The target is an AB hydrolase-1 domain-containing protein from Actinomycetes.

Target sequence: MTDFESVWSDLQGVTFEQGYLTTAQGVRTRYLRAGEPDRPLLMLLHGSGGHAEAYVRNLAAHAEHFWTWAIDMLGHGYTDKPGHPLEIRHYVEHLMAVLCAIGAQRASISGESLGGWVAARAAV

Starting minibinder: MELEDVSFEELRELVRETVREHPELLDEDGIATVPFEARRGTVLIRWAFDKETLEPKGNPTVHIVMDL

Here is the predicted structure of the unmutated complex.
Amino acid sequence: MTDFESVWSDLQGVTFEQGYLTTAQGVRTRYLRAGEPDRPLLMLLHGSGGHAEAYVRNLAAHAEHFWTWAIDMLGHGYTDKPGHPLEIRHYVEHLMAVLCAIGAQRASISGESLGGWVAARAAV
Amino acid sequence: MELEDVSFEELRELVRETVREHPELLDEDGIATVPFEARRGTVLIRWAFDKETLEPKGNPTVHIVMDL
């Protein structure tokens, strides 16, 4: 990956927002986002053991054309952690609930590893 | 192919088999992009491979555009 100074250098020209939303099912969800809300939605999903900061550089790259979001998936980072083992269906339900809370009619979704599988299963 | 009936490991193996059978699918950077049809749209699996050994490098990524 990149060293600390390299990541910091990349952040110098990037404006992004951190926040929380709560899904209809009560899941408090941490996000990072950038770009204008009237642009097409892009949702970025991290891999196992990850969190939204994996995408800070991608937020900058995409913000010109997309309203770009990266979330901490269920049980990860600063998003709520249920007290039971998680299966793929739980991650998909959470993702869909987040998209619903945003009010999206259409979304581009990209993910790595676990996040990629979540995206693929959401498409089914 | 229908994603509903496969596991993630099965999908990863299918991509590996596809690249092994068709190494010409790798672009100049060694990346394969393999499409799968799903109810909400086309799911693209992108995965880097070593062009000589045809072994995967790192983890795959998945990309889709869908209506909600």

Every structure described here, and every gain, loss or lack of change in binding, is a computational estimate rather than a measurement.

The first candidate, I64V/V65P/L68V, is predicted to bind better than the starting design. At the binder's C-terminus, V68 keeps the leucine's contacts with target L99, A104, Q105 and R106, including the backbone hydrogen bond to Q105. In the binder's third strand, V64 remains paired with target I109, but its side chain meets A119 instead of A123. P65 only grazes R106 and S108, against which the valine rested, and binder P60 loses its backbone bond to target S113. These contacts do not readily explain the gain. All three replacements are carried forward in the current lead.

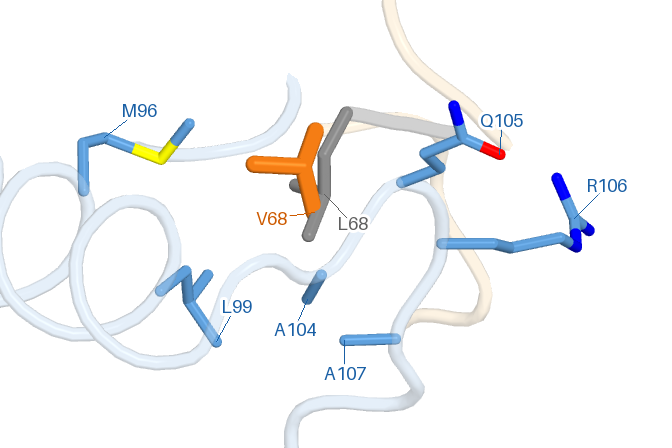
L68V near target L99, A104, Q105 and R106, with the old side chain gray, the new one orange and target residues blue. Throughout, dashed lines are the polar contacts of just the one model drawn; the description keeps to bonds found in a majority of the models.

L3M/E4L/D67G is predicted to diminish binding. In the binder's N-terminal loop, positions 3 and 4 trade roles: M3 now lies against target V124, and L4 takes over the backbone hydrogen bond to R121. The clearer loss is in the third strand, where glycine cannot replace the salt bridge from D67 to target R106. The lead stands.

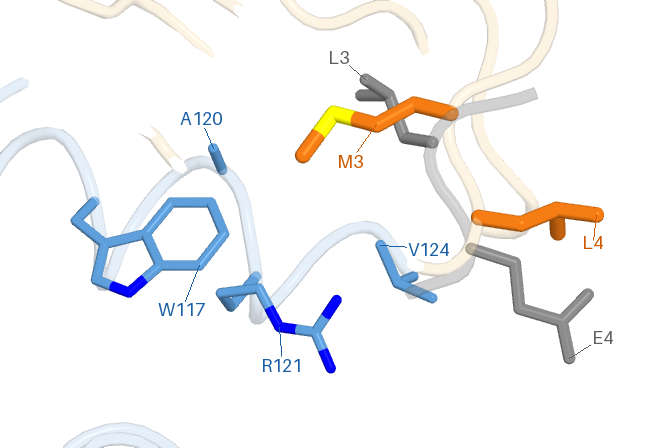
L3M and E4L beside target A120, R121 and V124.

E52R/N59H/P60F ranks higher and becomes the current lead. In the loop before the binder's third strand, P60 only brushed target E112, whereas F60 hydrogen-bonds to S113 backbone to backbone and covers S113 and G116. A glycine leaves a helix surface open, which plausibly suits a broad aromatic ring. H59 keeps the contact with E112, and position 52 stays off the interface. The binder's N-terminus also rearranges: L3 releases target R121, D5 forms a salt bridge with it, and the V6 backbone bonds to W117 and R121.

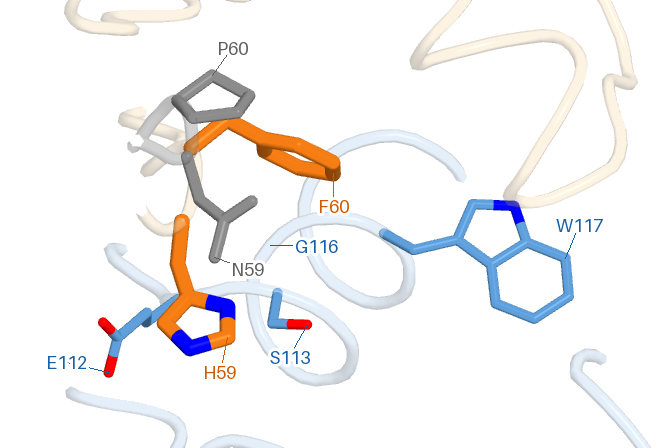
P60F and N59H with target E112, S113, G116 and W117.

With R39S/G41I/V68I, the binder is predicted to bind much more weakly. Its loop residue R39 held the backbone of target A123 and V124 and lay against V124, while S39 makes no lasting contact. I41 reaches A123, but binder A38 loses that residue, and the D5 salt bridge disappears. Since I68 keeps the valine's contacts, the disturbed grip around A123 is the likelier cause.

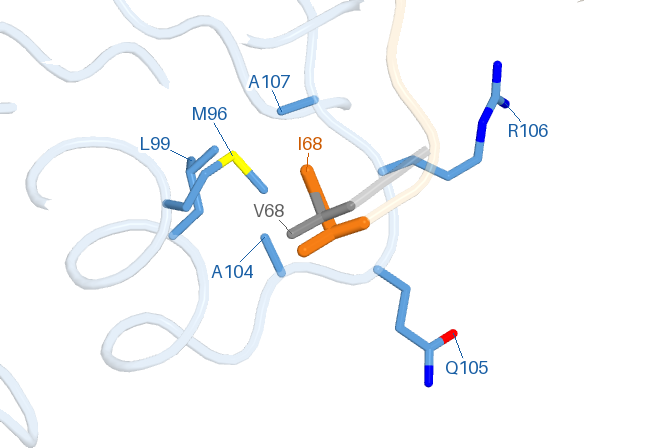
V68I among target L99, A104, Q105 and R106.

E2V/E4G is predicted to boost binding, and both replacements join the lead. Binder position 2 has no persistent target contact before or after, and G4 merely skims target R121 and V124, much as the glutamate skimmed V124. The contacts offer no explanation, although removing negative charge or freeing the loop's backbone might help.

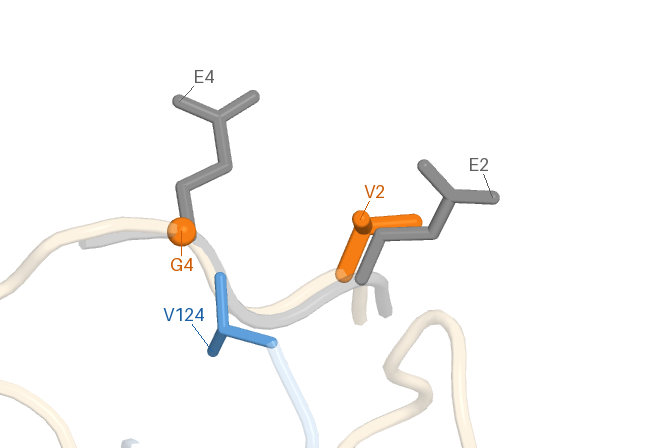
E4G and E2V near target V124.

The candidate G4E/A38T ranks lower than the current lead. In the binder's first strand, T38 keeps the alanine's contact with target A123, adds a hydrogen bond to its backbone and reaches V124. However, neighboring R39 loses its own backbone bond to A123, so one interaction may simply displace another. The restored E4 hardly reaches V124, and its return could also contribute.

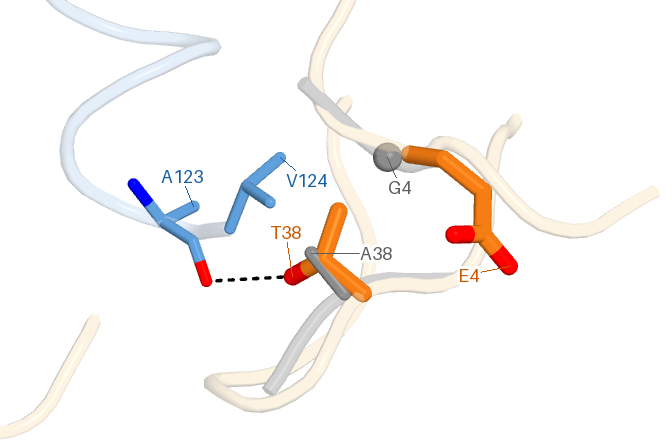
A38T and G4E beside target A123 and V124.

F8K/V62Y/D67P is predicted to bind far worse. In the binder's first helix, K8 still meets target W117 but gives up the phenylalanine's contact with S113. Y62 preserves the valine's strand bonds and its contacts with target G116 and A120, and extends to W117. Proline at 67 removes the salt bridge to R106, and binder D5 and V6 lose their polar links to the target helix. With both ends of the interface affected, no single replacement can be blamed.

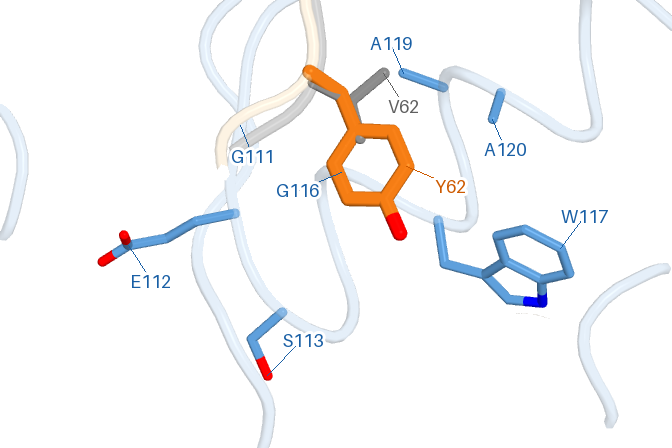
V62Y with target G111, G116, W117 and A120.

A large drop in binding is also predicted for H59K/M66Y/V68E. Binder M66 lies among target M96, I109, A122 and A123, bridging the target's strand and helices. Y66 keeps M96 and I109 but turns toward L99 and A107, leaving A122 and A123. E68 loses all the valine's stable contacts, as might be expected of a charge placed beside nonpolar L99 and A104. K59 retains target E112 but not S113.

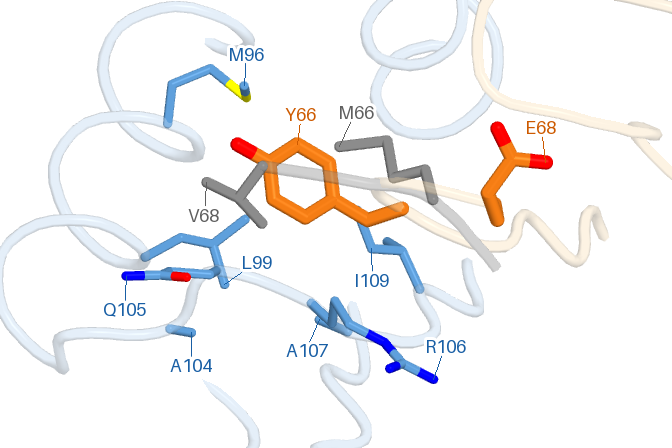
M66Y and V68E near target M96, L99, A104, A107 and I109.

L3I/V62Y/V68I ranks far below the lead. I3 loses the leucine's contact with target V124. Y62 has the same partners as the valine, yet binder F8 parts from target S113 and V6 from W117, perhaps because the bulky ring crowds its neighbors. I68 adds target M96 and A107 to its contacts, but this wider reach does not rescue the candidate.

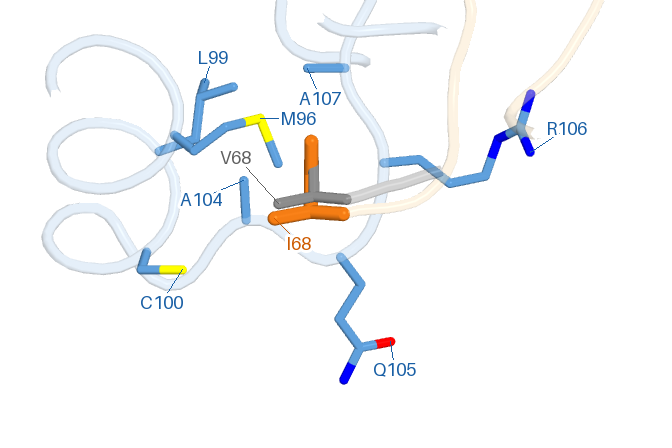
V68I with target M96, L99, A104, R106 and A107.

For A48P/F60M/P65V, the binder is predicted to bind more weakly. M60 only brushes target G111 through S113, without the phenylalanine's backbone bond or its cover of G116. A flexible chain may sit less securely there than a flat ring. Position 48 remains away from the target, though proline could distort the binder's second strand, where V43 loses target A120. V65 is as marginal a contact as the proline it replaces.

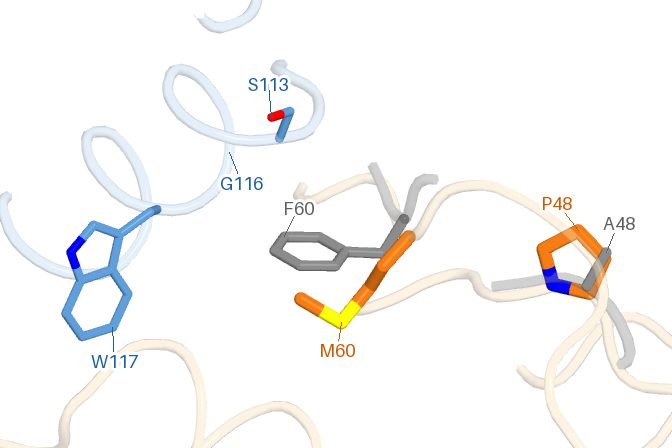
F60M and A48P near target S113, G116 and W117.

S7N/T61L/D67Q is predicted to bind worse. Q67 still touches target R106 and hydrogen-bonds to it, but a neutral amide lacks the aspartate's charge attraction. L61 rests on target E112 as the threonine did, and N7 remains peripheral. Binder V6 and L11 also lose hold of target W117, so the salt bridge may be only part of the cost.

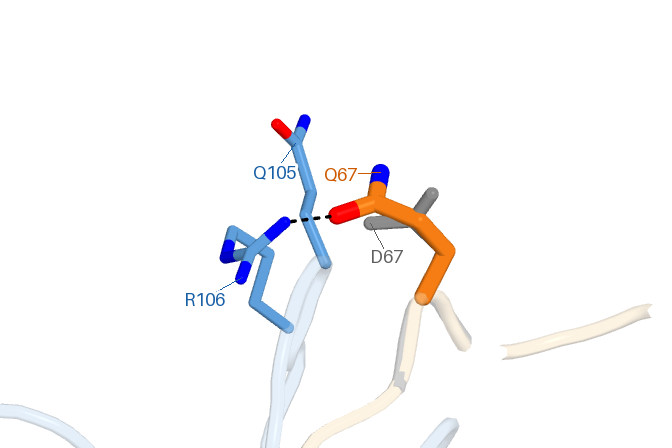
D67Q beside target Q105 and R106.

F8L/M66F/D67E is predicted to diminish binding sharply. E67 conserves the negative charge, yet touches target R106 without forming a salt bridge, which suggests that side-chain length matters too. L8 keeps target W117 and loses S113. F66 retains all the methionine's partners and adds L99, but binder F60, V62 and V68 each lose an interaction. A rigid ring may fit this hollow only by shifting the strand around it.

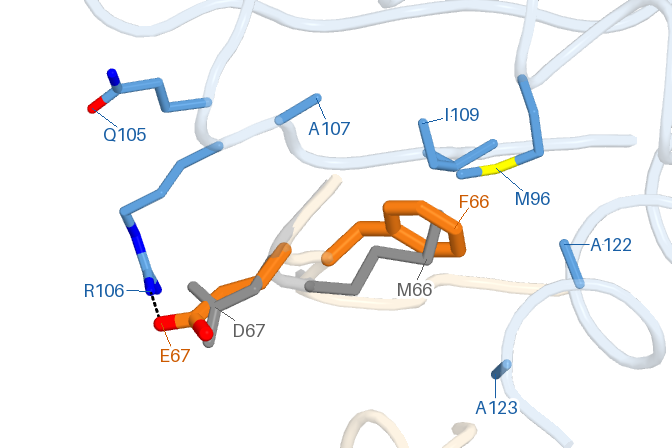
M66F and D67E with target M96, R106, I109, A122 and A123.

Much weaker binding is predicted for L3I/F60V/V68I. V60 keeps the backbone bond to target S113 but appears too short to cover S113 and G116. I3 scarcely reaches target V124, and binder V6 and L11 let go of the target helix. I68 again preserves the valine's contacts, adding A107. Isoleucine at 68 thus recurs in poorly ranked candidates, though always alongside replacements that lose contacts.

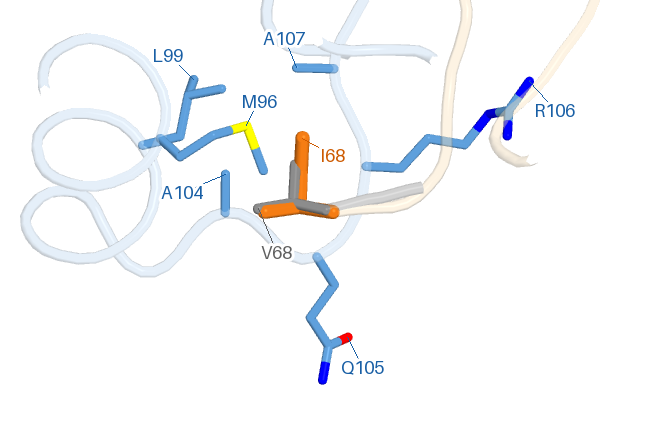
V68I against target L99, A104, Q105, R106 and A107.

L3A/D5S/V68F likewise ranks much lower. The shortened A3 no longer holds target V124, and uncharged S5 forfeits the salt bridge to R121. At the binder's other end, F68 gains target M96 and A107 but leaves A104, while binder M66 loses M96. The ring may be competing with the methionine for space.

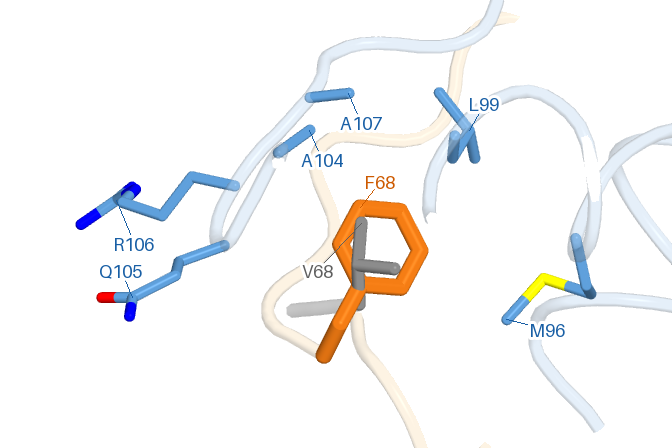
V68F among target M96, L99, Q105, R106 and A107.

S7I/V43F/M66S is predicted to bind far worse, and its position on the target is too uncertain for contacts to be assigned. In the lead, binder S7 is peripheral, V43 sits against target A120, and M66 occupies the hollow by M96 and I109. Serine would probably leave that hollow unfilled, and phenylalanine might be too large beside A120, but both ideas are conjecture.

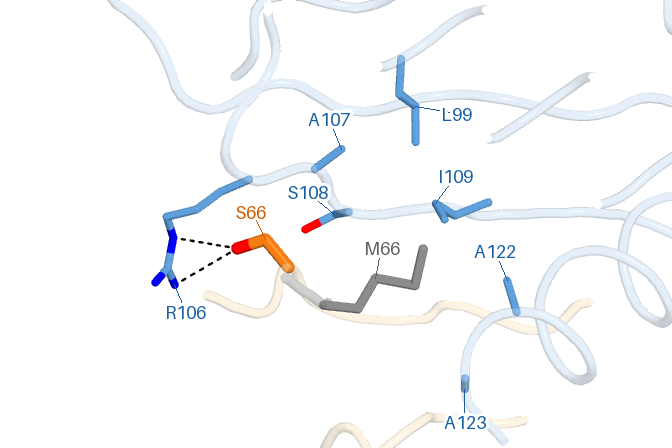
M66S near target A107, I109, A122 and A123.

The two reversions G4E/V64I are predicted to weaken binding greatly. E4 is again only in glancing contact with target V124. I64 keeps the backbone bond to target I109, but its side chain moves from A119 to I109 and A123, and binder M66 loses A123. The extra carbon may crowd the methionine. This agrees with the earlier gain that included V64, although neither comparison isolates it.

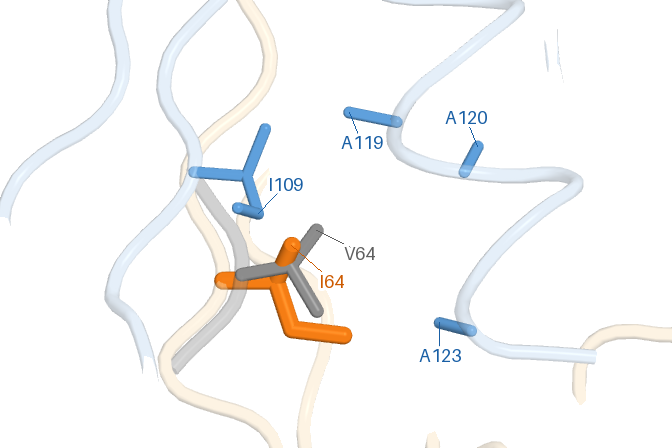
V64I with target I109, A119, A120 and A123.

G4F/R39M/D67L falls far below the lead in the ranking. F4 finds no stable partner on the target. M39 preserves the backbone bond to target A123 and the contact with V124, but lacks the arginine's hydrogen bond to the V124 backbone. L67 touches target R106 without a salt bridge. At both 39 and 67, nonpolar contact seems a poor substitute for a specific polar interaction.

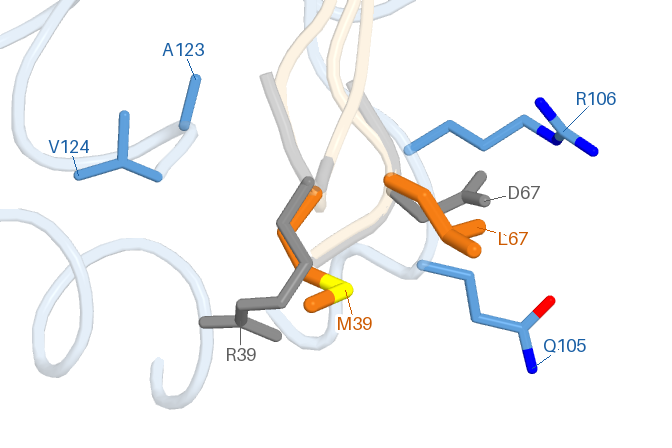
R39M and D67L with target R106, A123 and V124.

V43A/V68A is predicted to bind worse. In the binder's second strand, A43 loses target A120, which binder L3 now touches. A68 keeps target L99 and A104 and the backbone bond to Q105, but no longer lies against Q105 and R106. Both alanines probably leave too little nonpolar surface to bury.

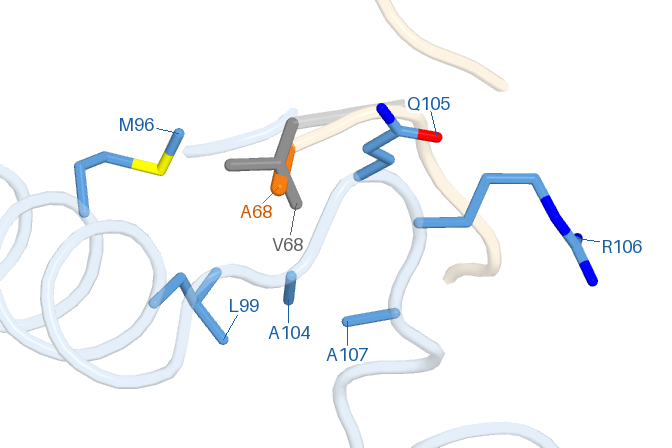
V68A near target L99, A104, Q105 and R106.

The best design overall is therefore the lead carrying E2V/E4G/E52R/N59H/P60F/I64V/V65P/L68V. It is predicted to bind far more tightly than the starting design, and its interface is modelled with confidence.

Final sequence: MVLGDVSFEELRELVRETVREHPELLDEDGIATVPFEARRGTVLIRWAFDKRTLEPKGHFTVHVPMDV

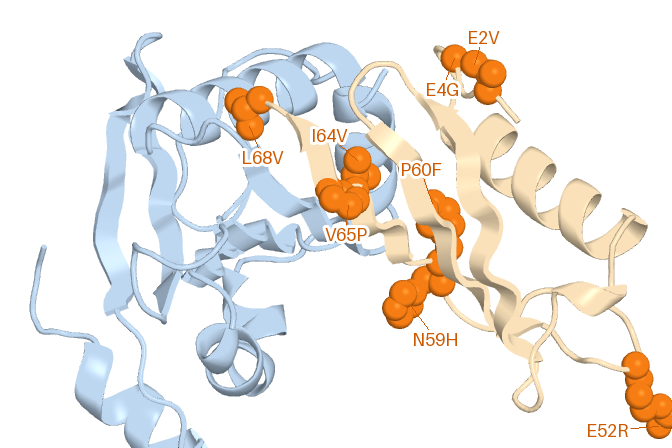
The whole final complex, with the target pale blue, the binder pale orange and side chains that differ from the start shown as orange spheres.

Because every candidate combines replacements, preferences at single positions remain inferences. The predictions favor a binder strand that pairs with the target's backbone, with V62 bonded to G111, V64 to I109, M66 to A107 and terminal V68 to Q105. They favor nonpolar side chains of moderate size along it: valine at 62 and 64 against the target helix, flexible methionine at 66 by target M96 and I109, and valine at 68 by L99 and A104. Binder V43 extends this surface to target A120. Aromatic rings are favored at binder 60, over target S113 and G116, and at 8, against S113 and W117.

Around this core, the predictions favor aspartates at binder 67 and 5, paired with target R106 and R121, and arginine at 39, which together with R40 holds the target backbone from A122 to V124. Leucine at 3 and glycine at 4 appear to suit the binder's N-terminal loop. They disfavor replacing D67, even with glutamate, putting rings at 62, 66 or 68, placing a negative charge at 68, and trimming the nonpolar side chains at 43, 60, 66 or 68.